# Designing a minibinder against ribosomal protein L9

How can one small protein suit a surface that is both oily and acidic? That is the problem posed by this site on 50S ribosomal protein L9 from the Parcubacteria group, where a helix bearing leucines and an isoleucine lies beside a loop and strands carrying carboxylates. The structures and binding effects described here are all computed, and none is measured.

Target sequence, possibly one domain of the protein: MKISTTIEKTAEEELKKIQELASGIDGFEVTIQVKVGEEGQLFESINQQKISDKLKDSGFEVKKSQIDLPDPIKELGEFPVKINLEHNLEAEIKVIVAEEKI

Starting binder, 93 residues: MDKEFEKLVEIYKELREIASELYEELGEPPEVENVFKVADKKAEFWVRKFEEAVENGASEEDKEWLKRRMANLVRISLLFIGALIRMIEEKNQ

Structure prediction before any mutation:
């Protein structure tokens, strides 16, 4: 029974991680509203930190180091962004950069 | 008709059936049931999103992204089956 306890705990821990993956961030769509200049340029680019902050507002704790964004987003549109997870797993979210309405 | 997305959905359904058999063998523990509910909800969501994308003439890039979401759910289902098998092995030891 003692050997089984260690194995059982590992399986239960794995099940919790699987539940987190299934209920987690993969495929989440996050909208970031930005101010746009009169010529259509963004006033600020969207970096990993901005995405991390927005995900936190939606209840996802994702460090900026987990976000695979080699260059900041500098235009309006929809951008798939990879999120590095535990055990070399990945999620992808869709970052929607939209013009802020008055 | 997008055959690749339909094949992924068929694979998910087959894995779901296998997982259900393992779940029943375990005695239908409540903590396992919640994983089914979440995964099924995600599968239904991605099917609906893909149908909307096709109907709205979405780009091939957008449709490929949705296929990756469904493929990821299939991958999670494989991990889930592995965990269920280990739980059965632990119960039988």
């Amino acid at each position: 029974m003692k050997i089984s306890t260690t194995i059982e705990k590992t399986a239960e821990e794995e099940l919790k991680k699987i539940q987190e993956l299934a209920s987690g961030i993969d495929g989440f769509e996050v909208t970031i509203q930005v101010k746009v200049g009169e010529e259509g340029q963004l006033f600020e680019s969207i970096n990993q930190q901005k995405i991390s902050d927005k995900l936190k507002d939606s209840g996802f704790e994702v460090k900026k180091s987990q976000i695979d964004l080699p260059d900041p987003i500098k235009e309006l549109g929809e951008f798939p962004v990879k999120i590095n997870l535990e055990h070399n797993l990945e999620a992808e979210i869709k970052v929607i950069v939209a013009e802020e309405k008055i | 008709m997008d055959k690749e997305f339909e094949k992924l959905v068929e694979i998910y359904k087959e894995l779901r059936e296998i997982a259900s058999e393992l779940y029943e063998e375990l005695g239908e523990p409540p903590e396992v049931e919640n994983v089914f509910k979440v995964a099924d909800k995600k599968a239904e969501f991605w099917v609906r999103k893909f149908e909307e994308a096709v109907e709205n003439g979405a780009s091939e890039e957008d449709k490929e992204w949705l296929k990756r979401r469904m493929a990821n759910l299939v991958r999670i289902s494989l991990l889930f089956i592995g965990a269920l098998i280990r739980m059965i092995e632990e119960k039988n030891q």

The binder meets the target with its second and third helices. Each candidate is made from the parent, the best design so far, and compared with it.

## Candidate 1: Asn72→Asp

Is Asn72→Asp expected to enhance affinity or reduce it?

Result: It is expected to reduce it, and the parent stays. Asn72, on the binder's third helix, hydrogen-bonds to the target's Asp26. With aspartate there, no reliable complex emerges. The likely cause is that a hydrogen-bond donor gives way to a carboxylate, which repels Asp26.

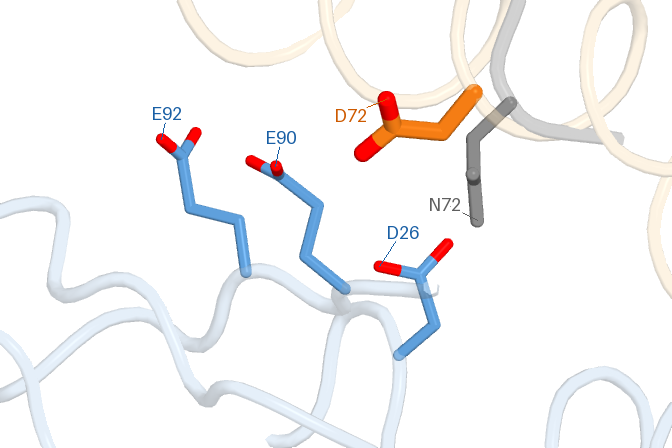
Asn72→Asp near the target's Asp26, Glu90 and Glu92, with the old side chain gray, the new one orange and target residues blue. The close-ups each come from a single predicted structure, whose polar contacts are dashed; a bond that most other predictions lack is treated as absent in the text.

## Candidate 2: Arg69→Glu and Leu79→Glu

Is it correct to say that the variant with Arg69→Glu and Leu79→Glu outperforms the parent in predicted binding?

Result: No, it falls far short, and both edits are dropped. On the binder's third helix, Arg69 forms salt bridges with the target's Asp26 and Glu92, while Leu79 rests against the target's Ile18. The variant cannot be placed with confidence. Reversing a paired charge and putting a charge against a hydrophobic residue could each be costly, and this candidate cannot separate them.

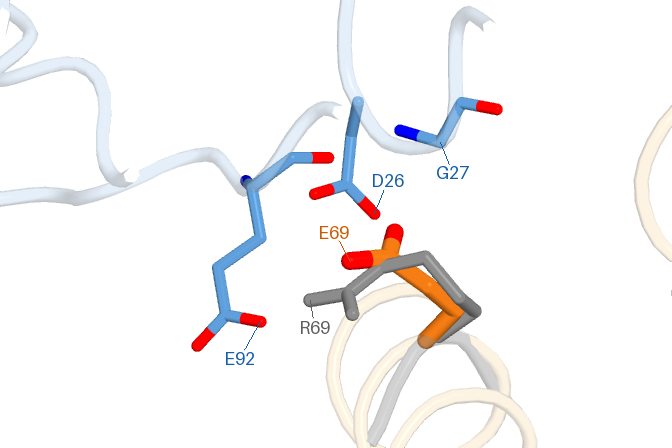
Arg69→Glu, with the variant laid onto the parent's pose, near the target's Asp26, Gly27 and Glu92.

## Candidate 3: Glu90→Arg

Does Glu90→Arg reduce the binder's predicted affinity?

Result: No, it leaves it about as it is, so the parent stays. The binder's Glu90, near the end of the third helix, lies against the target's Ile7 and Glu8 and hydrogen-bonds to the Glu8 backbone. Arginine gives this up and only grazes the target's Ala11, suggesting that these peripheral contacts contribute little.

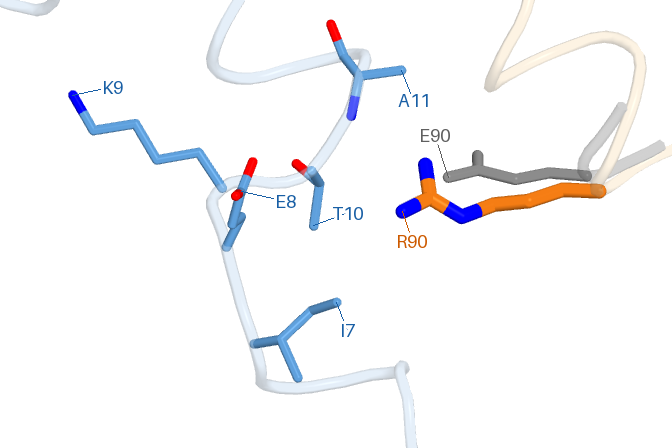
Glu90→Arg beside the target's Ile7, Glu8 and Ala11.

## Candidate 4: Ile76→Tyr

Is any binding penalty predicted from Ile76→Tyr?

Result: None; it is a large predicted bonus, and this candidate becomes the parent. Ile76, midway along the binder's third helix, touches the target's Leu21 and Ala22. Tyrosine keeps Ala22, reaches the target's Leu89 and hydrogen-bonds to the backbone of the target's Glu90. The binder's Leu79 also gains the target's Leu89, while its Trp65 loses the target's Ile93. Tyrosine seems suited to spanning helix and strand, with a ring for the hydrophobic surface and a hydroxyl for the backbone.

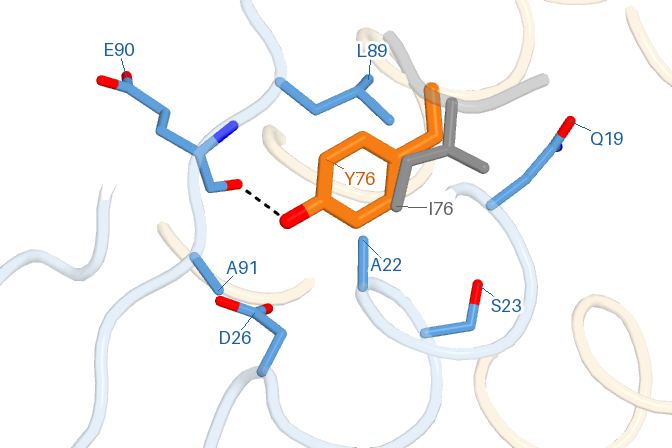
Ile76→Tyr among the target's Ala22, Leu89 and Glu90.

## Candidate 5: Pro29→Asp

Is the binder predicted to bind better with Pro29→Asp?

Result: Yes, better, and the edit is carried forward. Position 29 lies in a binder loop, where neither proline nor aspartate keeps a lasting contact with the target. The contacts do not explain this gain.

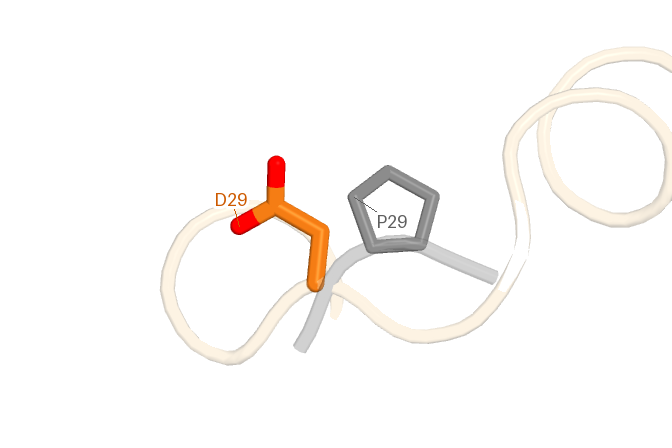
Pro29→Asp, with the old binder laid onto the new pose and no target residue close enough to draw.

## Candidate 6: Val32→Thr

Should Val32→Thr be expected to raise affinity or lower it?

Result: Neither is expected, and the parent stays. Val32, on the binder's second helix, just brushes the target's Leu15, and threonine makes no consistent contact. The pose shifts: among other changes, the binder's Lys42 gains a hydrogen bond to the target's Gly24 backbone, and its Trp65 loses one to the target's Glu92. The gains and losses apparently balance.

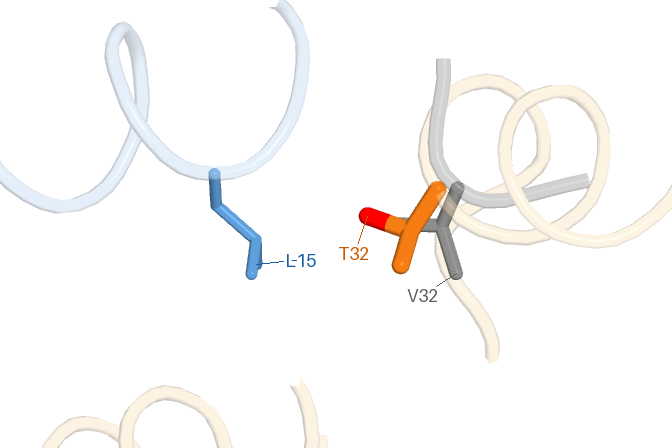
Val32→Thr near the target's Leu15.

## Candidate 7: Trp65→Thr

Does the Trp65→Thr variant outperform the parent in predicted binding?

Result: No, it underperforms by a wide margin and is dropped. Trp65, on the binder's third helix, covers the target's Gly27 and Lys94 and hydrogen-bonds to its Glu92. Threonine holds on to none of them. Glycine leaves backbone exposed for a broad, flat ring to lie on, and threonine is probably too short to take that role.

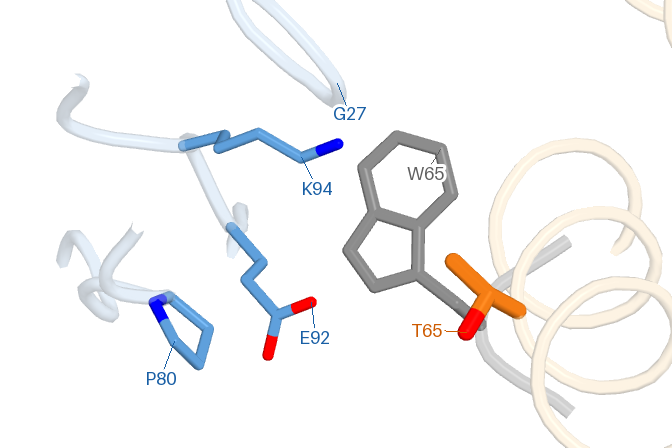
Trp65→Thr facing the target's Gly27, Pro80, Glu92 and Lys94.

## Candidate 8: Ala39→Phe and Asn72→Arg

Do Ala39→Phe and Asn72→Arg together reduce predicted affinity?

Result: No, they raise it, and both join the parent. On the binder's second helix, Ala39 scarcely reaches the target's Ala22, whereas phenylalanine sits against both Ile18 and Ala22. Arg72 replaces asparagine's hydrogen bond to the target's Asp26 with a salt bridge and also lies along the target's Glu90. Nearby, the binder's Trp65 gains the target's Pro80 but loses its hydrogen bond to Glu92. Fuller hydrophobic packing and complementary charge are both plausible causes, so neither edit can take the credit alone.

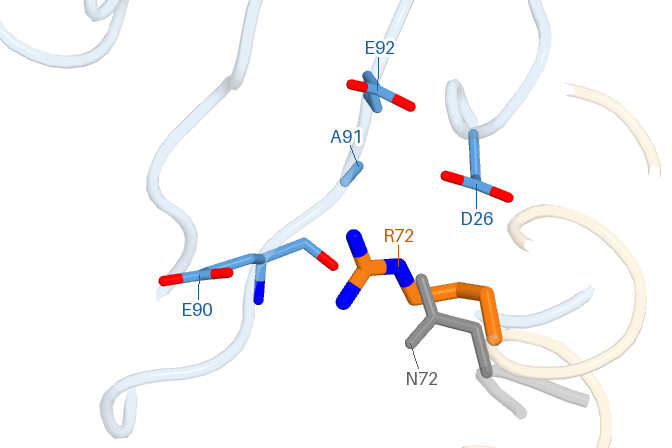
Asn72→Arg near the target's Asp26, Glu90 and Glu92.

## Candidate 9: Lys42→His

Does Lys42→His carry a predicted binding penalty?

Result: Yes, a large one, and lysine stays. Lys42, on the binder's second helix, leans on the target's Ser23. Histidine keeps that contact and adds a hydrogen bond to the target's Ala22 backbone. However, the binder's Val38 loses the target's Ala22 and Ser23, and its Phe39 trades the target's Ile18 for Gln19. Disturbed packing may contribute, as may the loss of positive charge on an acidic site.

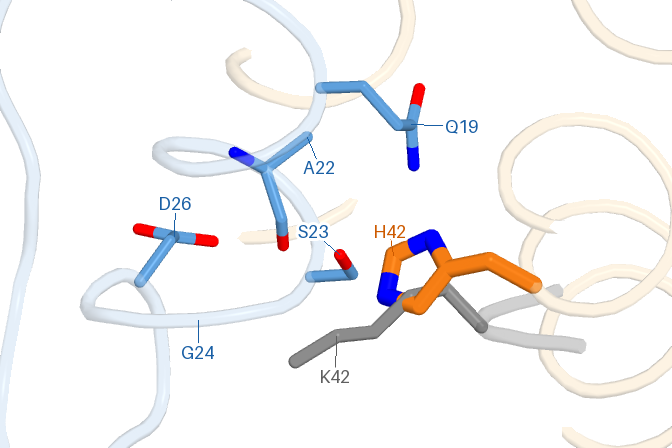
Lys42→His beside the target's Ala22, Ser23, Gly24 and Asp26.

## Candidate 10: Tyr76→Asn

Is modelled binding better with Tyr76→Asn?

Result: No, far worse, and tyrosine stays. In this parent, Tyr76 touches the target's Leu21 and hydrogen-bonds to the backbone of the target's Glu90. The asparagine variant finds no dependable binding position. It can donate a hydrogen bond, but probably lacks both the reach of tyrosine and the hydrophobic surface that tyrosine and isoleucine offer.

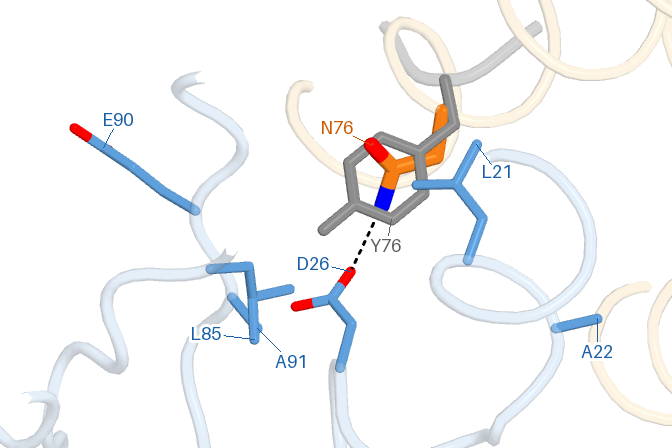
Tyr76→Asn among the target's Leu21, Ala22 and Glu90.

## Candidate 11: Arg72→Glu

Is Arg72→Glu expected to be affinity-enhancing or affinity-reducing?

Result: It is expected to be strongly reducing, and arginine stays. The binder's Arg72 pairs with the target's Asp26 and lies against the target's Glu90. With glutamate, the modelled complex becomes unreliable. Aspartate fares poorly here too, pointing to repulsion from the target's carboxylates.

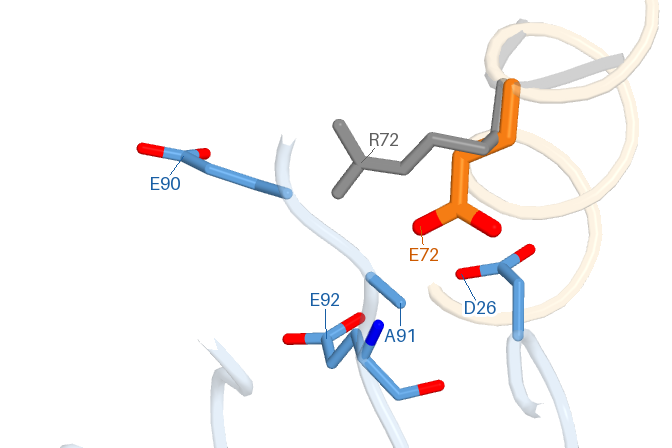
Arg72→Glu, with the variant laid onto the parent's pose, near the target's Asp26, Glu90 and Glu92.

## Candidate 12: Lys42→Gln

Is it correct to say that the Lys42→Gln variant beats the parent in predicted binding?

Result: No, it trails far behind and is dropped. Lysine's contact with the target's Ser23 gives way to glutamine's contact with Ala22, including a backbone hydrogen bond, and the binder's Trp65 loses the target's Pro80. As with histidine, the new bond does not make up for replacing lysine. Both substitutes lack its full positive charge, a possible common cause, although no salt bridge is seen here.

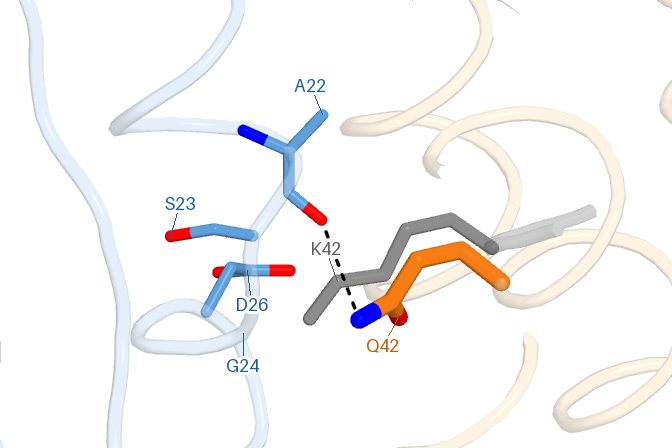
Lys42→Gln beside the target's Ala22, Ser23 and Asp26.

## Candidate 13: Phe80→Leu

Does Phe80→Leu reduce computed affinity for the target?

Result: No, it leaves it essentially unchanged, and the parent stays. Phe80, on the binder's third helix, rests on the target's Leu15. Leucine only skims Leu15 and Ile18 but remains hydrophobic, so the aromatic ring appears dispensable.

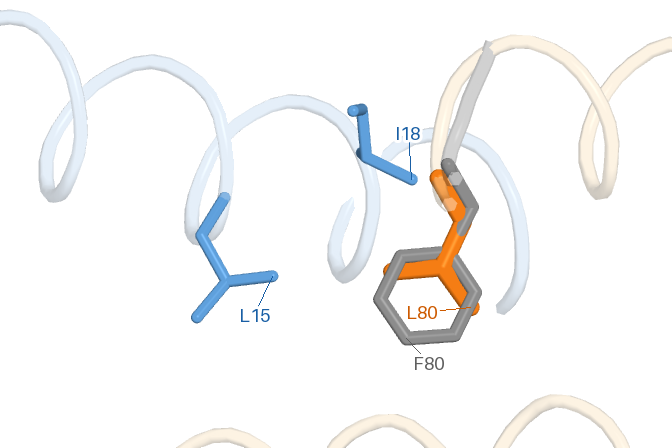
Phe80→Leu facing the target's Leu15 and Ile18.

## Candidate 14: Glu90→Arg

On the present parent, is any binding penalty expected from Glu90→Arg?

Result: None is expected, and no bonus either, so the edit is not kept. Glutamate and arginine at the binder's position 90 both touch the target's Ile7. That contact probably uses the side chain's carbon stem, leaving the charge with little to do.

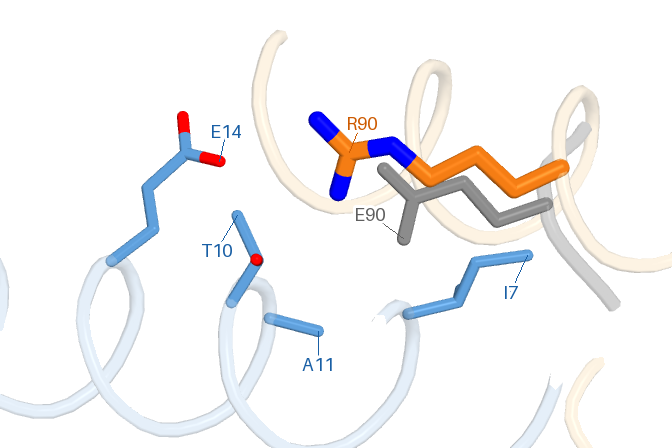
Glu90→Arg near the target's Ile7, Ala11 and Glu14.

## Candidate 15: Trp65→His

Is the binder expected to bind better with Trp65→His?

Result: No, far worse, and tryptophan stays. The binder's Trp65 spreads across the target's Gly27, Pro80 and Lys94. With histidine, the binder's placement becomes uncertain. Taken with threonine, this suggests that the patch needs tryptophan's broad surface, which a small, polar ring cannot supply.

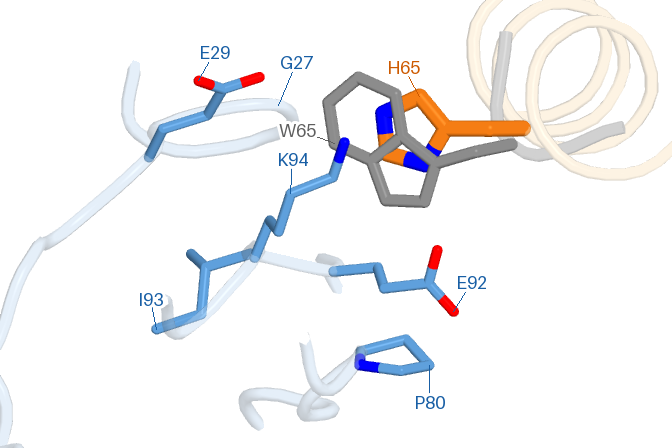
Trp65→His facing the target's Gly27, Pro80 and Lys94.

## Candidate 16: Glu90→Gln

Is Glu90→Gln expected to strengthen binding or weaken it?

Result: It is expected to do neither, and the parent stays. Glutamine keeps the binder's contact with the target's Ile7 and adds Glu8. Negative, positive and neutral side chains all fare alike here, consistent with a tolerant edge of the interface.

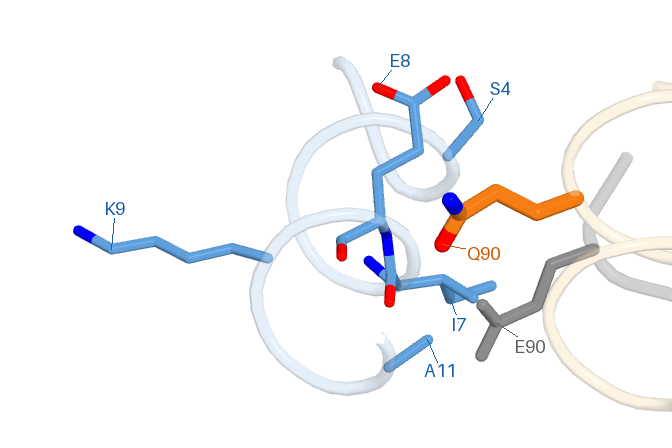
Glu90→Gln beside the target's Ile7 and Glu8.

## Candidate 17: Lys42→Trp and Phe80→Ile

Does the variant with Lys42→Trp and Phe80→Ile outperform the parent in modelled binding?

Result: No, it underperforms, and neither edit is kept. The binder's position 42 moves from the target's Ser23 to Gly24, and its position 80 from the target's Leu15 to Ile18 and Leu21. The binder's Val38 also loses the target's Ser23. Earlier candidates make the loss of lysine the likelier cause, but isoleucine at position 80 is untested alone.

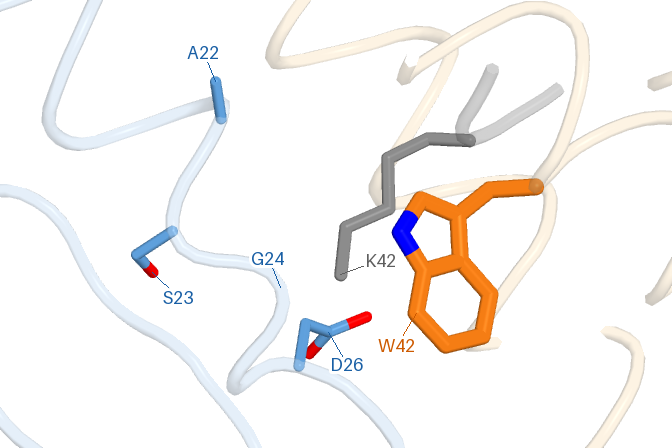
Lys42→Trp beside the target's Ala22, Ser23 and Gly24.

## Candidate 18: Asp62→Gln

Does Asp62→Gln reduce predicted affinity?

Result: No, it stays about level, and the parent stands. Asp62, on the binder's third helix, sits close to the target's like-charged Glu78. Glutamine removes that pairing and hydrogen-bonds to the target's Lys94. The change looks helpful, but water may screen such interactions at the rim enough that they matter little.

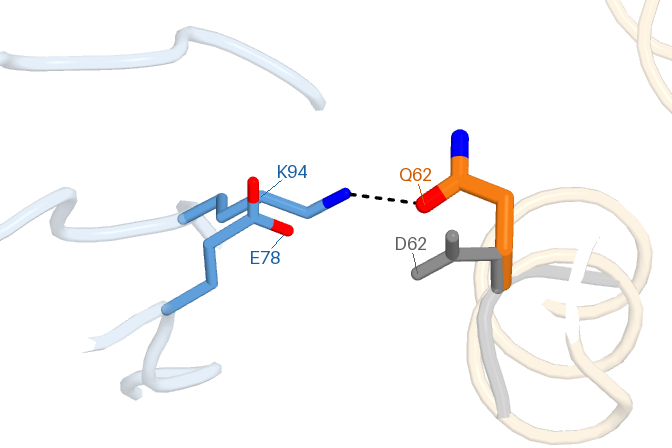
Asp62→Gln near the target's Glu78 and Lys94.

## The best design

Candidate 8 is the best overall, carrying Pro29→Asp, Ala39→Phe, Asn72→Arg and Ile76→Tyr. Its predicted binding is far better than the starting binder's, and its interface is modelled with confidence.

Final sequence: MDKEFEKLVEIYKELREIASELYEELGEDPEVENVFKVFDKKAEFWVRKFEEAVENGASEEDKEWLKRRMARLVRYSLLFIGALIRMIEEKNQ

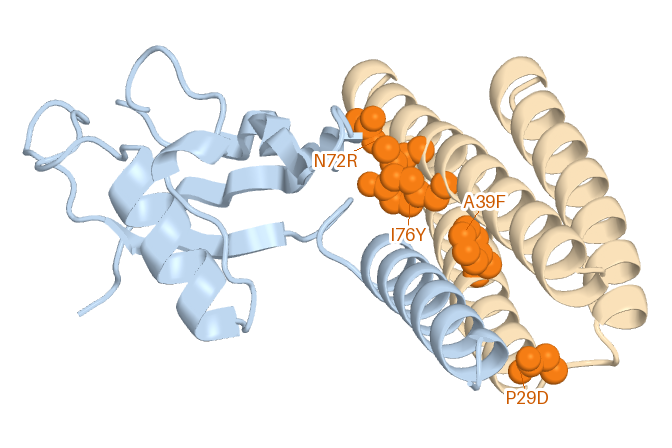
The whole final complex, with the target pale blue, the binder pale orange and side chains that differ from the start as orange spheres.

## What does this target want from a binder?

The predictions favor large aromatic side chains at two binder positions: Tyr76, reaching from the target's Leu21 to its Glu90 backbone, and Trp65, covering the target's Gly27, Pro80 and Lys94. Smaller polar replacements at either bring large predicted losses.

They also favor positive charge toward the target's Asp26 and Glu92, supplied by the binder's Arg68, Arg69 and Arg72, although Arg68 is untested and Arg69 is changed only in a pair. Carboxylates at binder position 72 are best avoided. Lysine is preferred at binder position 42, even over residues that add a backbone hydrogen bond.

Along the target's Leu15, Ile18 and Ala22, the favored design presents hydrophobic side chains, including Phe39, Leu79 and Phe80, the last replaceable by leucine. Asp29 in the binder's loop is favored for reasons the contacts do not reveal. Binder positions 32, 62 and 90 tolerate the edits tried, but offer no predicted gain from them.